# Side-chain edits in a minibinder against UPF0102 protein CA_C1763

A phenylalanine on one strand of CA_C1763, a UPF0102 protein from Clostridium acetobutylicum, offers a binder both an aromatic ring to lean on and a backbone to hydrogen-bond with. The rest of the site spans a target helix and nearby loops. The binder considered here has 69 residues, with an N-terminal loop followed by two helices. Nothing has been assayed: all structures and all effects on binding are a model's predictions.

Target sequence: MHRLNKKAGDYGEKAAEIYLKKSGYTILNRNFRCFLGEVDIIAKNKDYITFVEVKSRWSDTYGLPCEAVNYRKKLKIYRTAKYYIASKSLINYNFRFDVIEVILNHQNDSYDLKFIENAFQI

Starting binder: PINLNLIEKILVLQDIMGWIKAYMEMLAREIGGGSEELKEELRKSKATYDKLEAQNKAHQAELKEELAQ

Predicted starting complex, target first:
């Protein structure tokens, strides 16, 4: 049995990027990091800048850590987003926080993608 | 979607400036050995801080003008 689990995140982020581009988004940054945290994808359409968290898993993997970890992650994404919009002079734009869930099937290299707009509020 | 009004923009910039200032103080303590990487990070952080300070002053001047009308 081969170990493909370490690549789920890479495949998921690539799938999310392709989906966003096809949906009319321009990718502003990938894996943006600063001292406050990280954001997986930062993208823009006509109306919004969106800060996207990409969640990837194999279809046969049971659940990820629940709300306690997610809350701390939300705070880091929020602070990193504020830093990004201020430091890039984007503070006048509308922005939101989205989640893309990618469930990968290693049997046939397929995936299901769910784009969750306004996944969390500040 | 989030759209920040003028007061919210001022508060956001003040928060970020505070976080950067604390970070710069931490970096300054760690530069005891002359680390070139830490010195560069400190310079970048100061440049960002100065940029945000200028933006915040502009927003504060805009708010002052709006309140005078």
């Amino acid at each position: 049995m081969h170990r493909l689990n370490k690549k789920a995140g890479d495949y998921g982020e690539k799938a999310a990027e392709i989906y966003l581009k096809k949906s009319g988004y321009t990718i502003l940054n990938r894996n943006f990091r600063c001292f406050l945290g990280e954001v997986d994808i930062i993208a823009k359409n006509k109306d919004y800048i969106t800060f996207v968290e990409v969640k990837s898993r194999w279809s046969d993997t049971y659940g990820l850590p629940c709300e306690a970890v997610n809350y701390r992650k939300k705070l880091k994404i929020y602070r990193t987003a504020k830093y990004y919009i201020a430091s890039k002079s984007l503070i006048n734009y509308n922005f939101r926080f989205d989640v893309i869930e990618v469930i990968l099937n290693h049997q046939n290299d397929s995936y299901d993608l769910k784009f969750i707009e306004n996944a969390f509020q500040i | 979607p989030i759209n920040l009004n003028l007061i919210e923009k001022i508060l956001v910039l003040q928060d970020i400036m505070g976080w950067i200032k604390a970070y710069m103080e931490m970096l300054a303590r760690e530069i005891g050995g002359g680390s070139e990487e830490l010195k560069e990070e400190l310079r970048k952080s100061k440049a960002t801080y100065d940029k945000l300070e200028a933006q915040n002053k502009a927003h504060q001047a805009e708010l002052k003008e709006e309140l005078a009308q």

At the start, the binder's loop lies along target Asn94 and Phe95. Its first helix runs from target Ile91 and Asn92, past Lys82 and Tyr83, to Phe35, while its second meets Tyr83, Ala86 and Ser87. Each step edits the working design, meaning the best-ranked variant so far, and is compared with it.

## Step 1: N3R

Asn3, in the binder's loop, touches and hydrogen-bonds to target Asn94. Replacing it with arginine is predicted to make the binder bind far better, and N3R enters the working design.

Arg3 keeps both interactions and adds a hydrogen bond to the backbone of target Asn92. Its longer reach and additional hydrogen-bond donors probably suit this polar loop.

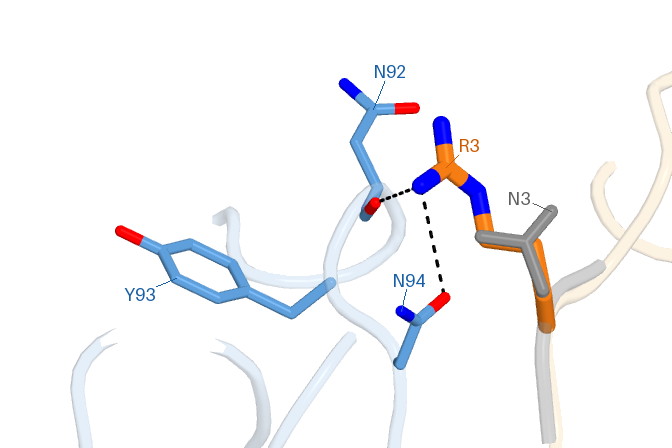
N3R beside target Asn92, Tyr93 and Asn94, with the old side chain in gray, the new one in orange and target residues in blue. Throughout, dashed lines are the polar contacts of just the one model drawn; the description keeps to bonds found in a majority of the models.

## Step 2: I2W

Binder Ile2, also in the loop, rests against target Phe95 and pairs with it through a backbone hydrogen bond. With tryptophan here, the binder is expected to rank far below the working design, so Ile2 stays.

Trp2 retains those contacts and reaches target Phe97, but other interactions disappear: the hydrogen bonds from binder Arg3 to target Asn94 and from binder Gln55 to target Ala86, and the packing of binder Lys9 against target Asn92. The bulky ring may shift the whole binder.

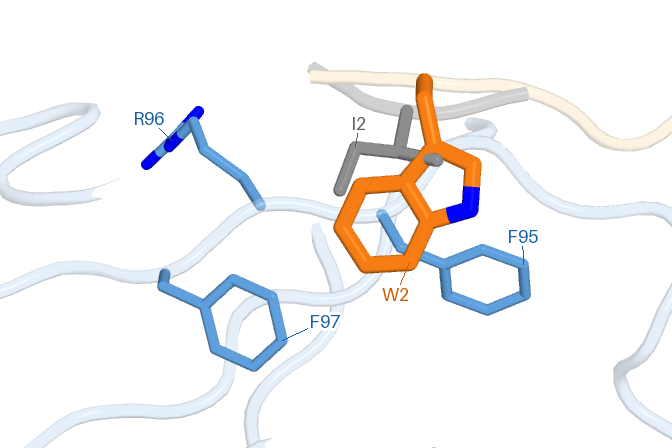
I2W with target Phe95, Arg96 and Phe97.

## Step 3: L4I

Leu4, a binder loop residue lying against target Ile91 and Phe95, becomes isoleucine. Computationally, the variant binds much less favorably than the working design and is set aside.

It cannot be placed reliably on the target. Because the two residues are isomers, shape is the likely cause: branching next to the backbone may fit this spot poorly.

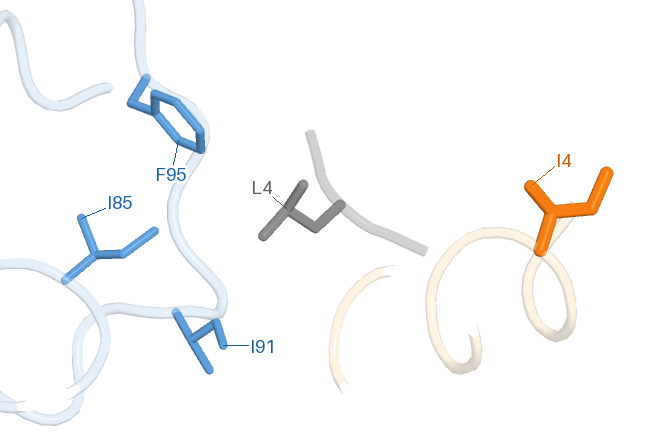
L4I overlaid on the earlier design's pose, near target Ile85, Ile91 and Phe95.

## Step 4: D15G

Asp15, on the binder's first helix, forms a salt bridge with target Lys82. Changing it to glycine leaves predicted binding about the same, and the working design keeps aspartate.

Gly15 makes no lasting contact, while binder Leu13 gains one with target Ala86. The salt bridge may contribute little, or the new packing may offset its loss.

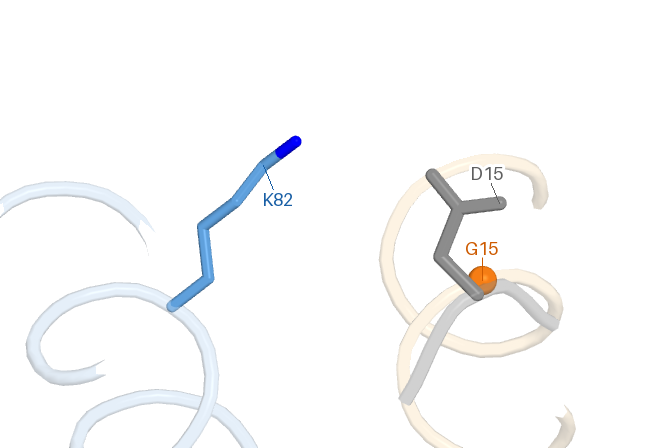
D15G with target Lys82.

## Step 5: R3L

In the binder's loop, Arg3 hydrogen-bonds to target Asn94 and the backbone of Asn92. With leucine in its place, the binder is predicted to rank far below the working design, which retains arginine.

No dependable bound arrangement emerges. Unlike asparagine and arginine, leucine has no side-chain hydrogen bonds to offer, which suggests that this position needs polarity.

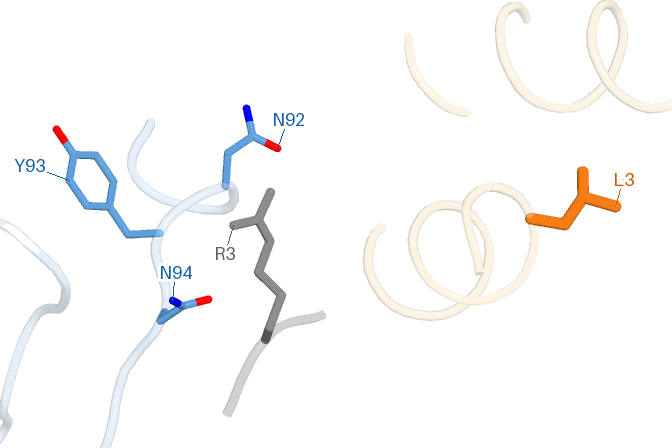
R3L superimposed on the earlier design's pose, beside target Asn92, Tyr93 and Asn94.

## Step 6: L52V

Leu52, on the binder's second helix, touches target Ala86 and is shortened to valine. In the model, this variant binds more favorably than the working design, and L52V is carried forward.

Val52 still meets target Ala86, and the first helix adjusts its contacts. Binder Leu13 trades target Ile91 for Ala86, binder Ile16 also reaches Ala86, and binder Val12 picks up Ile91. A smaller side chain plausibly lets both helices settle around the alanine.

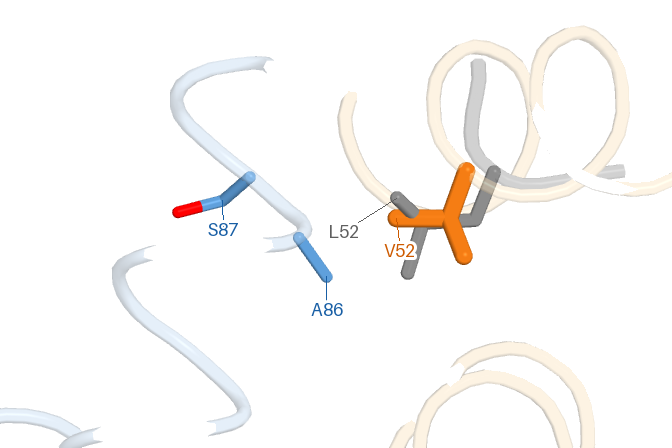
L52V with target Ala86 and Ser87.

## Step 7: I16Y and I20Y

Two isoleucines on the binder's first helix become tyrosines: Ile16, which contacts target Lys82, Tyr83 and Ala86, and Ile20, which contacts target Phe35 and Tyr83. The pair makes predicted binding far worse, and neither edit is kept.

The model finds no convincing placement for this variant. The rings may overcrowd a closely packed surface, although neither edit can be blamed individually.

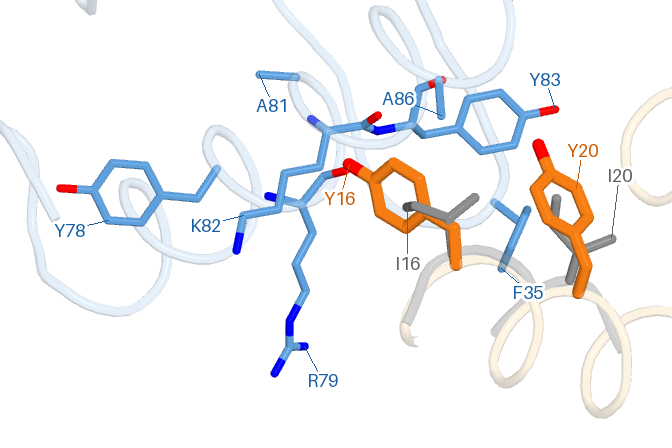
I16Y and I20Y laid onto the earlier design's pose, near target Phe35, Arg79, Lys82, Tyr83 and Ala86.

## Step 8: W19V

Trp19, on the binder's first helix, covers target Phe35, Leu36 and Arg79. With valine there, the binder is expected to rank alongside the working design, so tryptophan remains.

Val19 keeps Phe35 and Leu36 but loses Arg79, while binder Leu13 regains target Ile91. A modest hydrophobic side chain appears sufficient beside this nonpolar loop.

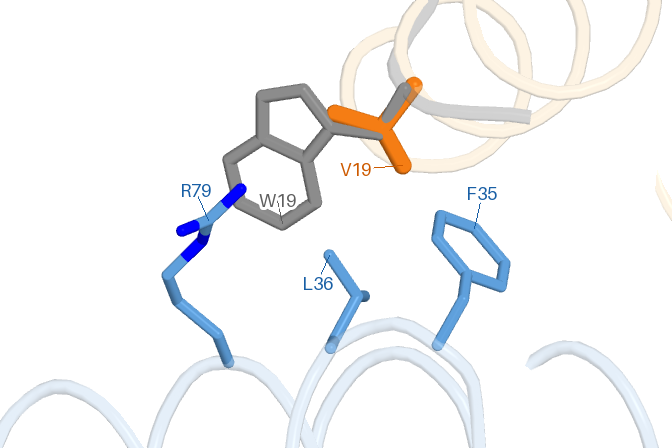
W19V with target Phe35, Leu36 and Arg79.

## Step 9: K51I

Lys51, on the binder's second helix, donates a hydrogen bond to the backbone of target Ser87 and is exchanged for isoleucine. Computed binding is comparable to that of the working design, and the edit is not adopted.

Ile51 only grazes target Ala86, Ser87 and Ser89, so the lysine's hydrogen bond seems dispensable.

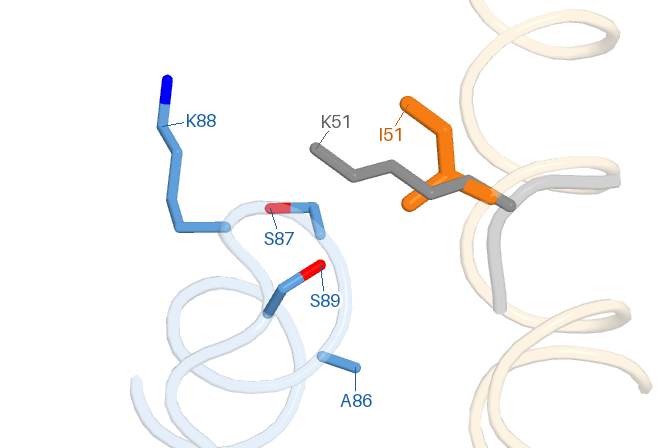
K51I with target Ala86, Ser87, Lys88 and Ser89.

## Step 10: I16E and W19L

On the binder's first helix, glutamate replaces Ile16, which meets target Lys82, Tyr83 and Ala86, and leucine replaces Trp19, which meets target Phe35, Leu36 and Arg79. Together the edits are predicted to weaken binding greatly, and both are dropped.

The variant's position on the target is uncertain. Since position 19 tolerates valine, burying a charge at position 16 is the likelier cause, though this step does not separate the two.

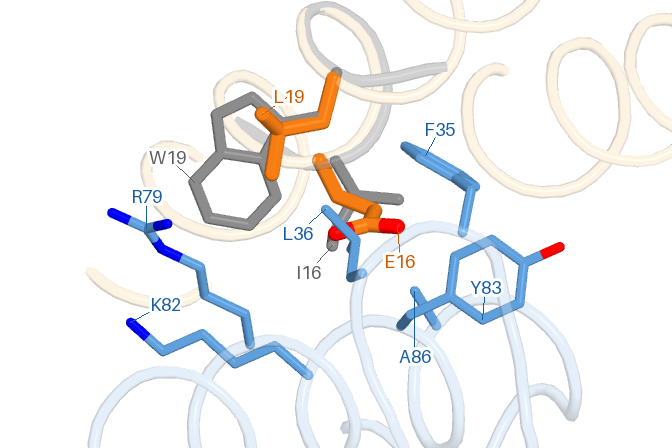
I16E and W19L overlaid on the earlier design's pose, with target Phe35, Leu36, Arg79, Lys82, Tyr83 and Ala86.

## Step 11: P1M

Pro1, at the tip of the binder's loop, only brushes target Phe95, Arg96 and Asn118. With methionine, the binder's predicted rank is about level with the working design, and proline stays.

Met1 lies against target Tyr48 and Asn94, and its backbone hydrogen-bonds to Asn118. These added contacts bring no evident benefit, perhaps because a chain end is costly to hold still.

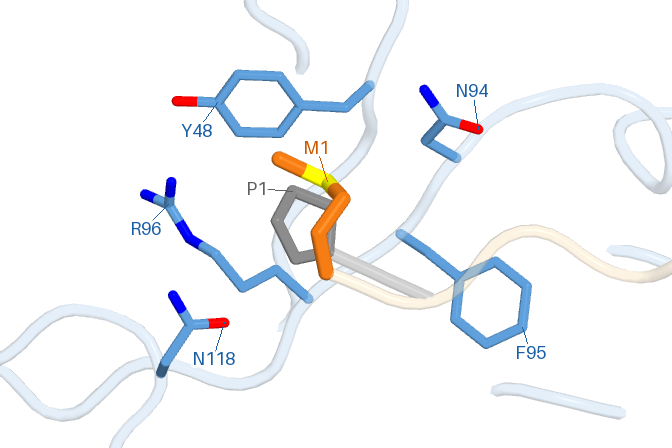
P1M with target Tyr48, Asn94, Phe95, Arg96 and Asn118.

## Step 12: A47K and A54K

Ala47 and Ala54, on the binder's second helix, have no persistent target contact, and both become lysine. Computationally, the variant binds much like the working design, which is left unchanged.

Neither lysine engages the target, so the added charges probably remain in solvent.

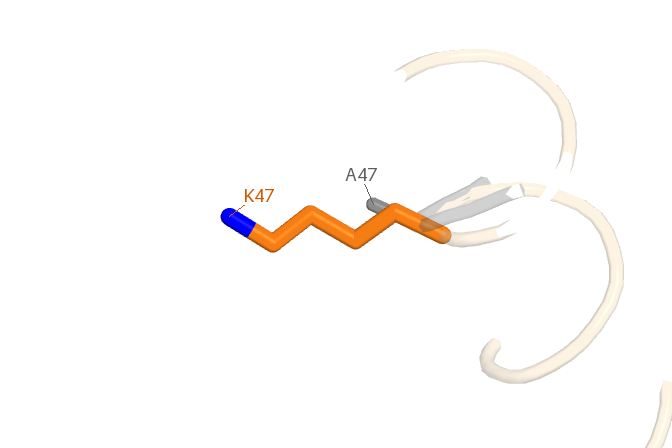
A47K, with no target residue near enough to be drawn.

## Step 13: I2E

In the binder's loop, Ile2 now touches target Phe95, Phe97 and Ile122 while pairing with the Phe95 backbone. Glutamate here makes modelled binding worse, and isoleucine is retained.

Glu2 preserves both interactions with Phe95 but loses Phe97 and Ile122. Taken with I2W, this suggests a preference for a nonpolar side chain of moderate size.

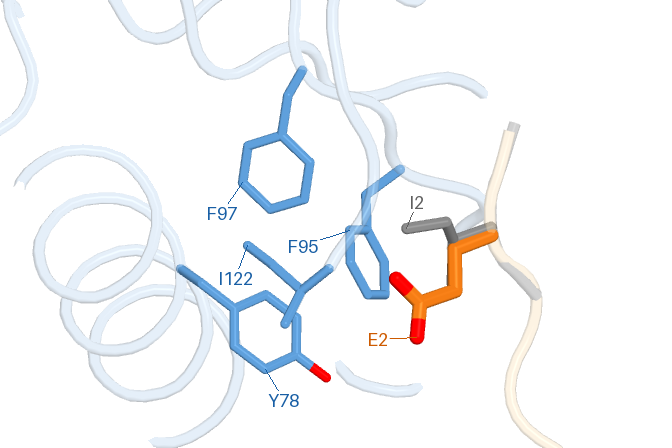
I2E with target Tyr78, Phe95, Phe97 and Ile122.

## Step 14: K9L and H59F

Lys9, on the binder's first helix, lies across target Ile91 and Asn92 and hydrogen-bonds to the latter; His59, on its second, skims the same pair. With leucine and phenylalanine in their respective places, the binder is expected to rank far below the working design, and neither edit is kept.

The model yields no trustworthy complex. Losing the lysine's hydrogen bond could be responsible, as could adding the phenyl ring.

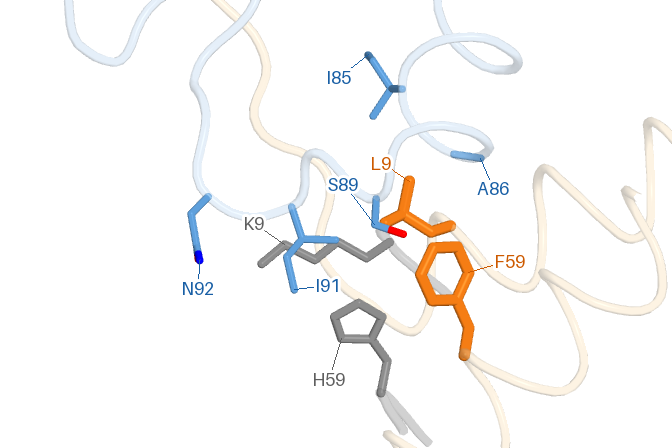
K9L and H59F superimposed on the earlier design's pose, near target Ile85, Ala86, Ser89, Ile91 and Asn92.

## Step 15: E30M

Glu30, on the binder's first helix, has no stable contact with the target and becomes methionine. In the calculation, the variant binds comparably to the working design, so glutamate stays.

Met30 likewise finds no partner, as expected for a position outside the interface.

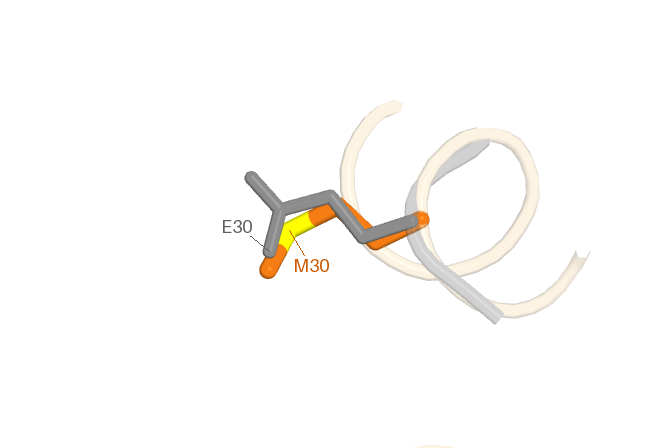
E30M, with no target residue close enough to show.

## Step 16: D15E and I16V

On the binder's first helix, Asp15, which by now lacks a steady target contact, becomes glutamate. Its neighbor Ile16, set against target Lys82, Tyr83 and Ala86, becomes valine. The pair is predicted to make the binder bind better, and both edits join the working design.

Glu15 forms a salt bridge with target Lys82, Val16 keeps the isoleucine's partners, and binder Leu13 recovers target Ile91. The longer acid may reach the lysine more easily, and the smaller hydrophobe may ease packing, but their contributions cannot be separated.

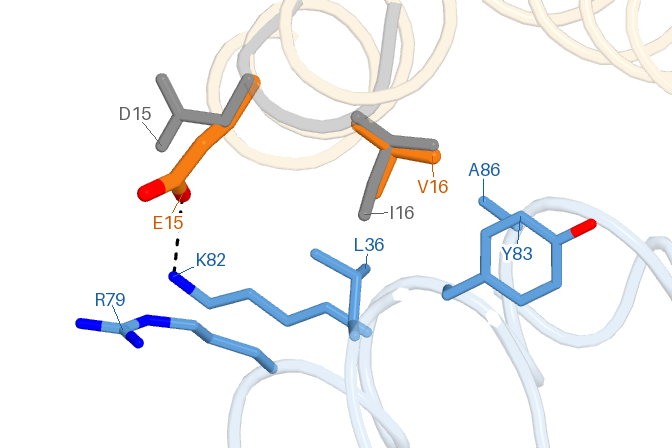
D15E and I16V with target Leu36, Arg79, Lys82, Tyr83 and Ala86.

## The design carrying N3R, D15E, I16V and L52V

The best design overall combines these four edits. It is predicted to bind far better than the start, and its interface is modelled with confidence.

Final binder: PIRLNLIEKILVLQEVMGWIKAYMEMLAREIGGGSEELKEELRKSKATYDKVEAQNKAHQAELKEELAQ

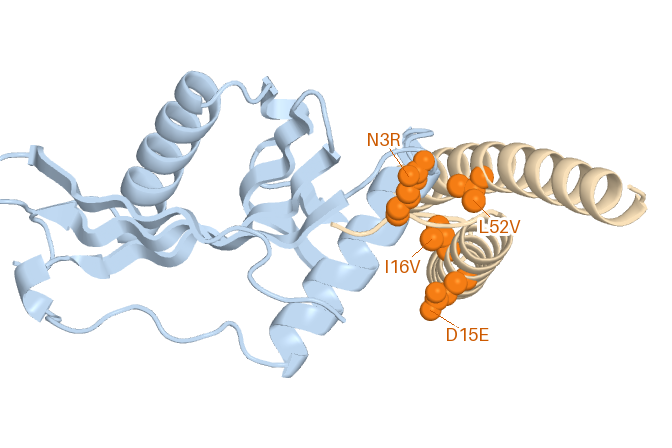
The whole final complex, with the target in pale blue, the binder in pale orange and side chains that differ from the start as orange spheres.

## What the target wants from a binder

In the binder's loop, the predictions favor isoleucine at position 2, against target Phe95 and Phe97, and leucine at position 4, against target Ile91 and Phe95. Arginine ranks best among the residues tried at position 3, although in the final model it only rests against target Asn94, so hydrogen bonding may not fully explain its advantage. Binder Lys9 retains its hydrogen bond to target Asn92 and seems worth preserving.

Around target Tyr83 and Ala86, the predictions favor compact aliphatic side chains: valine at binder position 52, the original isoleucine at 20, and valine at 16 together with a glutamate at 15 that reaches target Lys82. Binder positions 1, 19 and 51 tolerate the single edits tried, and those at 30, 47 and 54 make little difference.

The predictions argue against great bulk or negative charge at binder position 2, leucine at 3 and isoleucine at 4. They also disfavor I16Y with I20Y, I16E with W19L, and K9L with H59F, each judged only as a pair. Overall, a close fit appears to matter more to this target than larger side chains or additional contacts.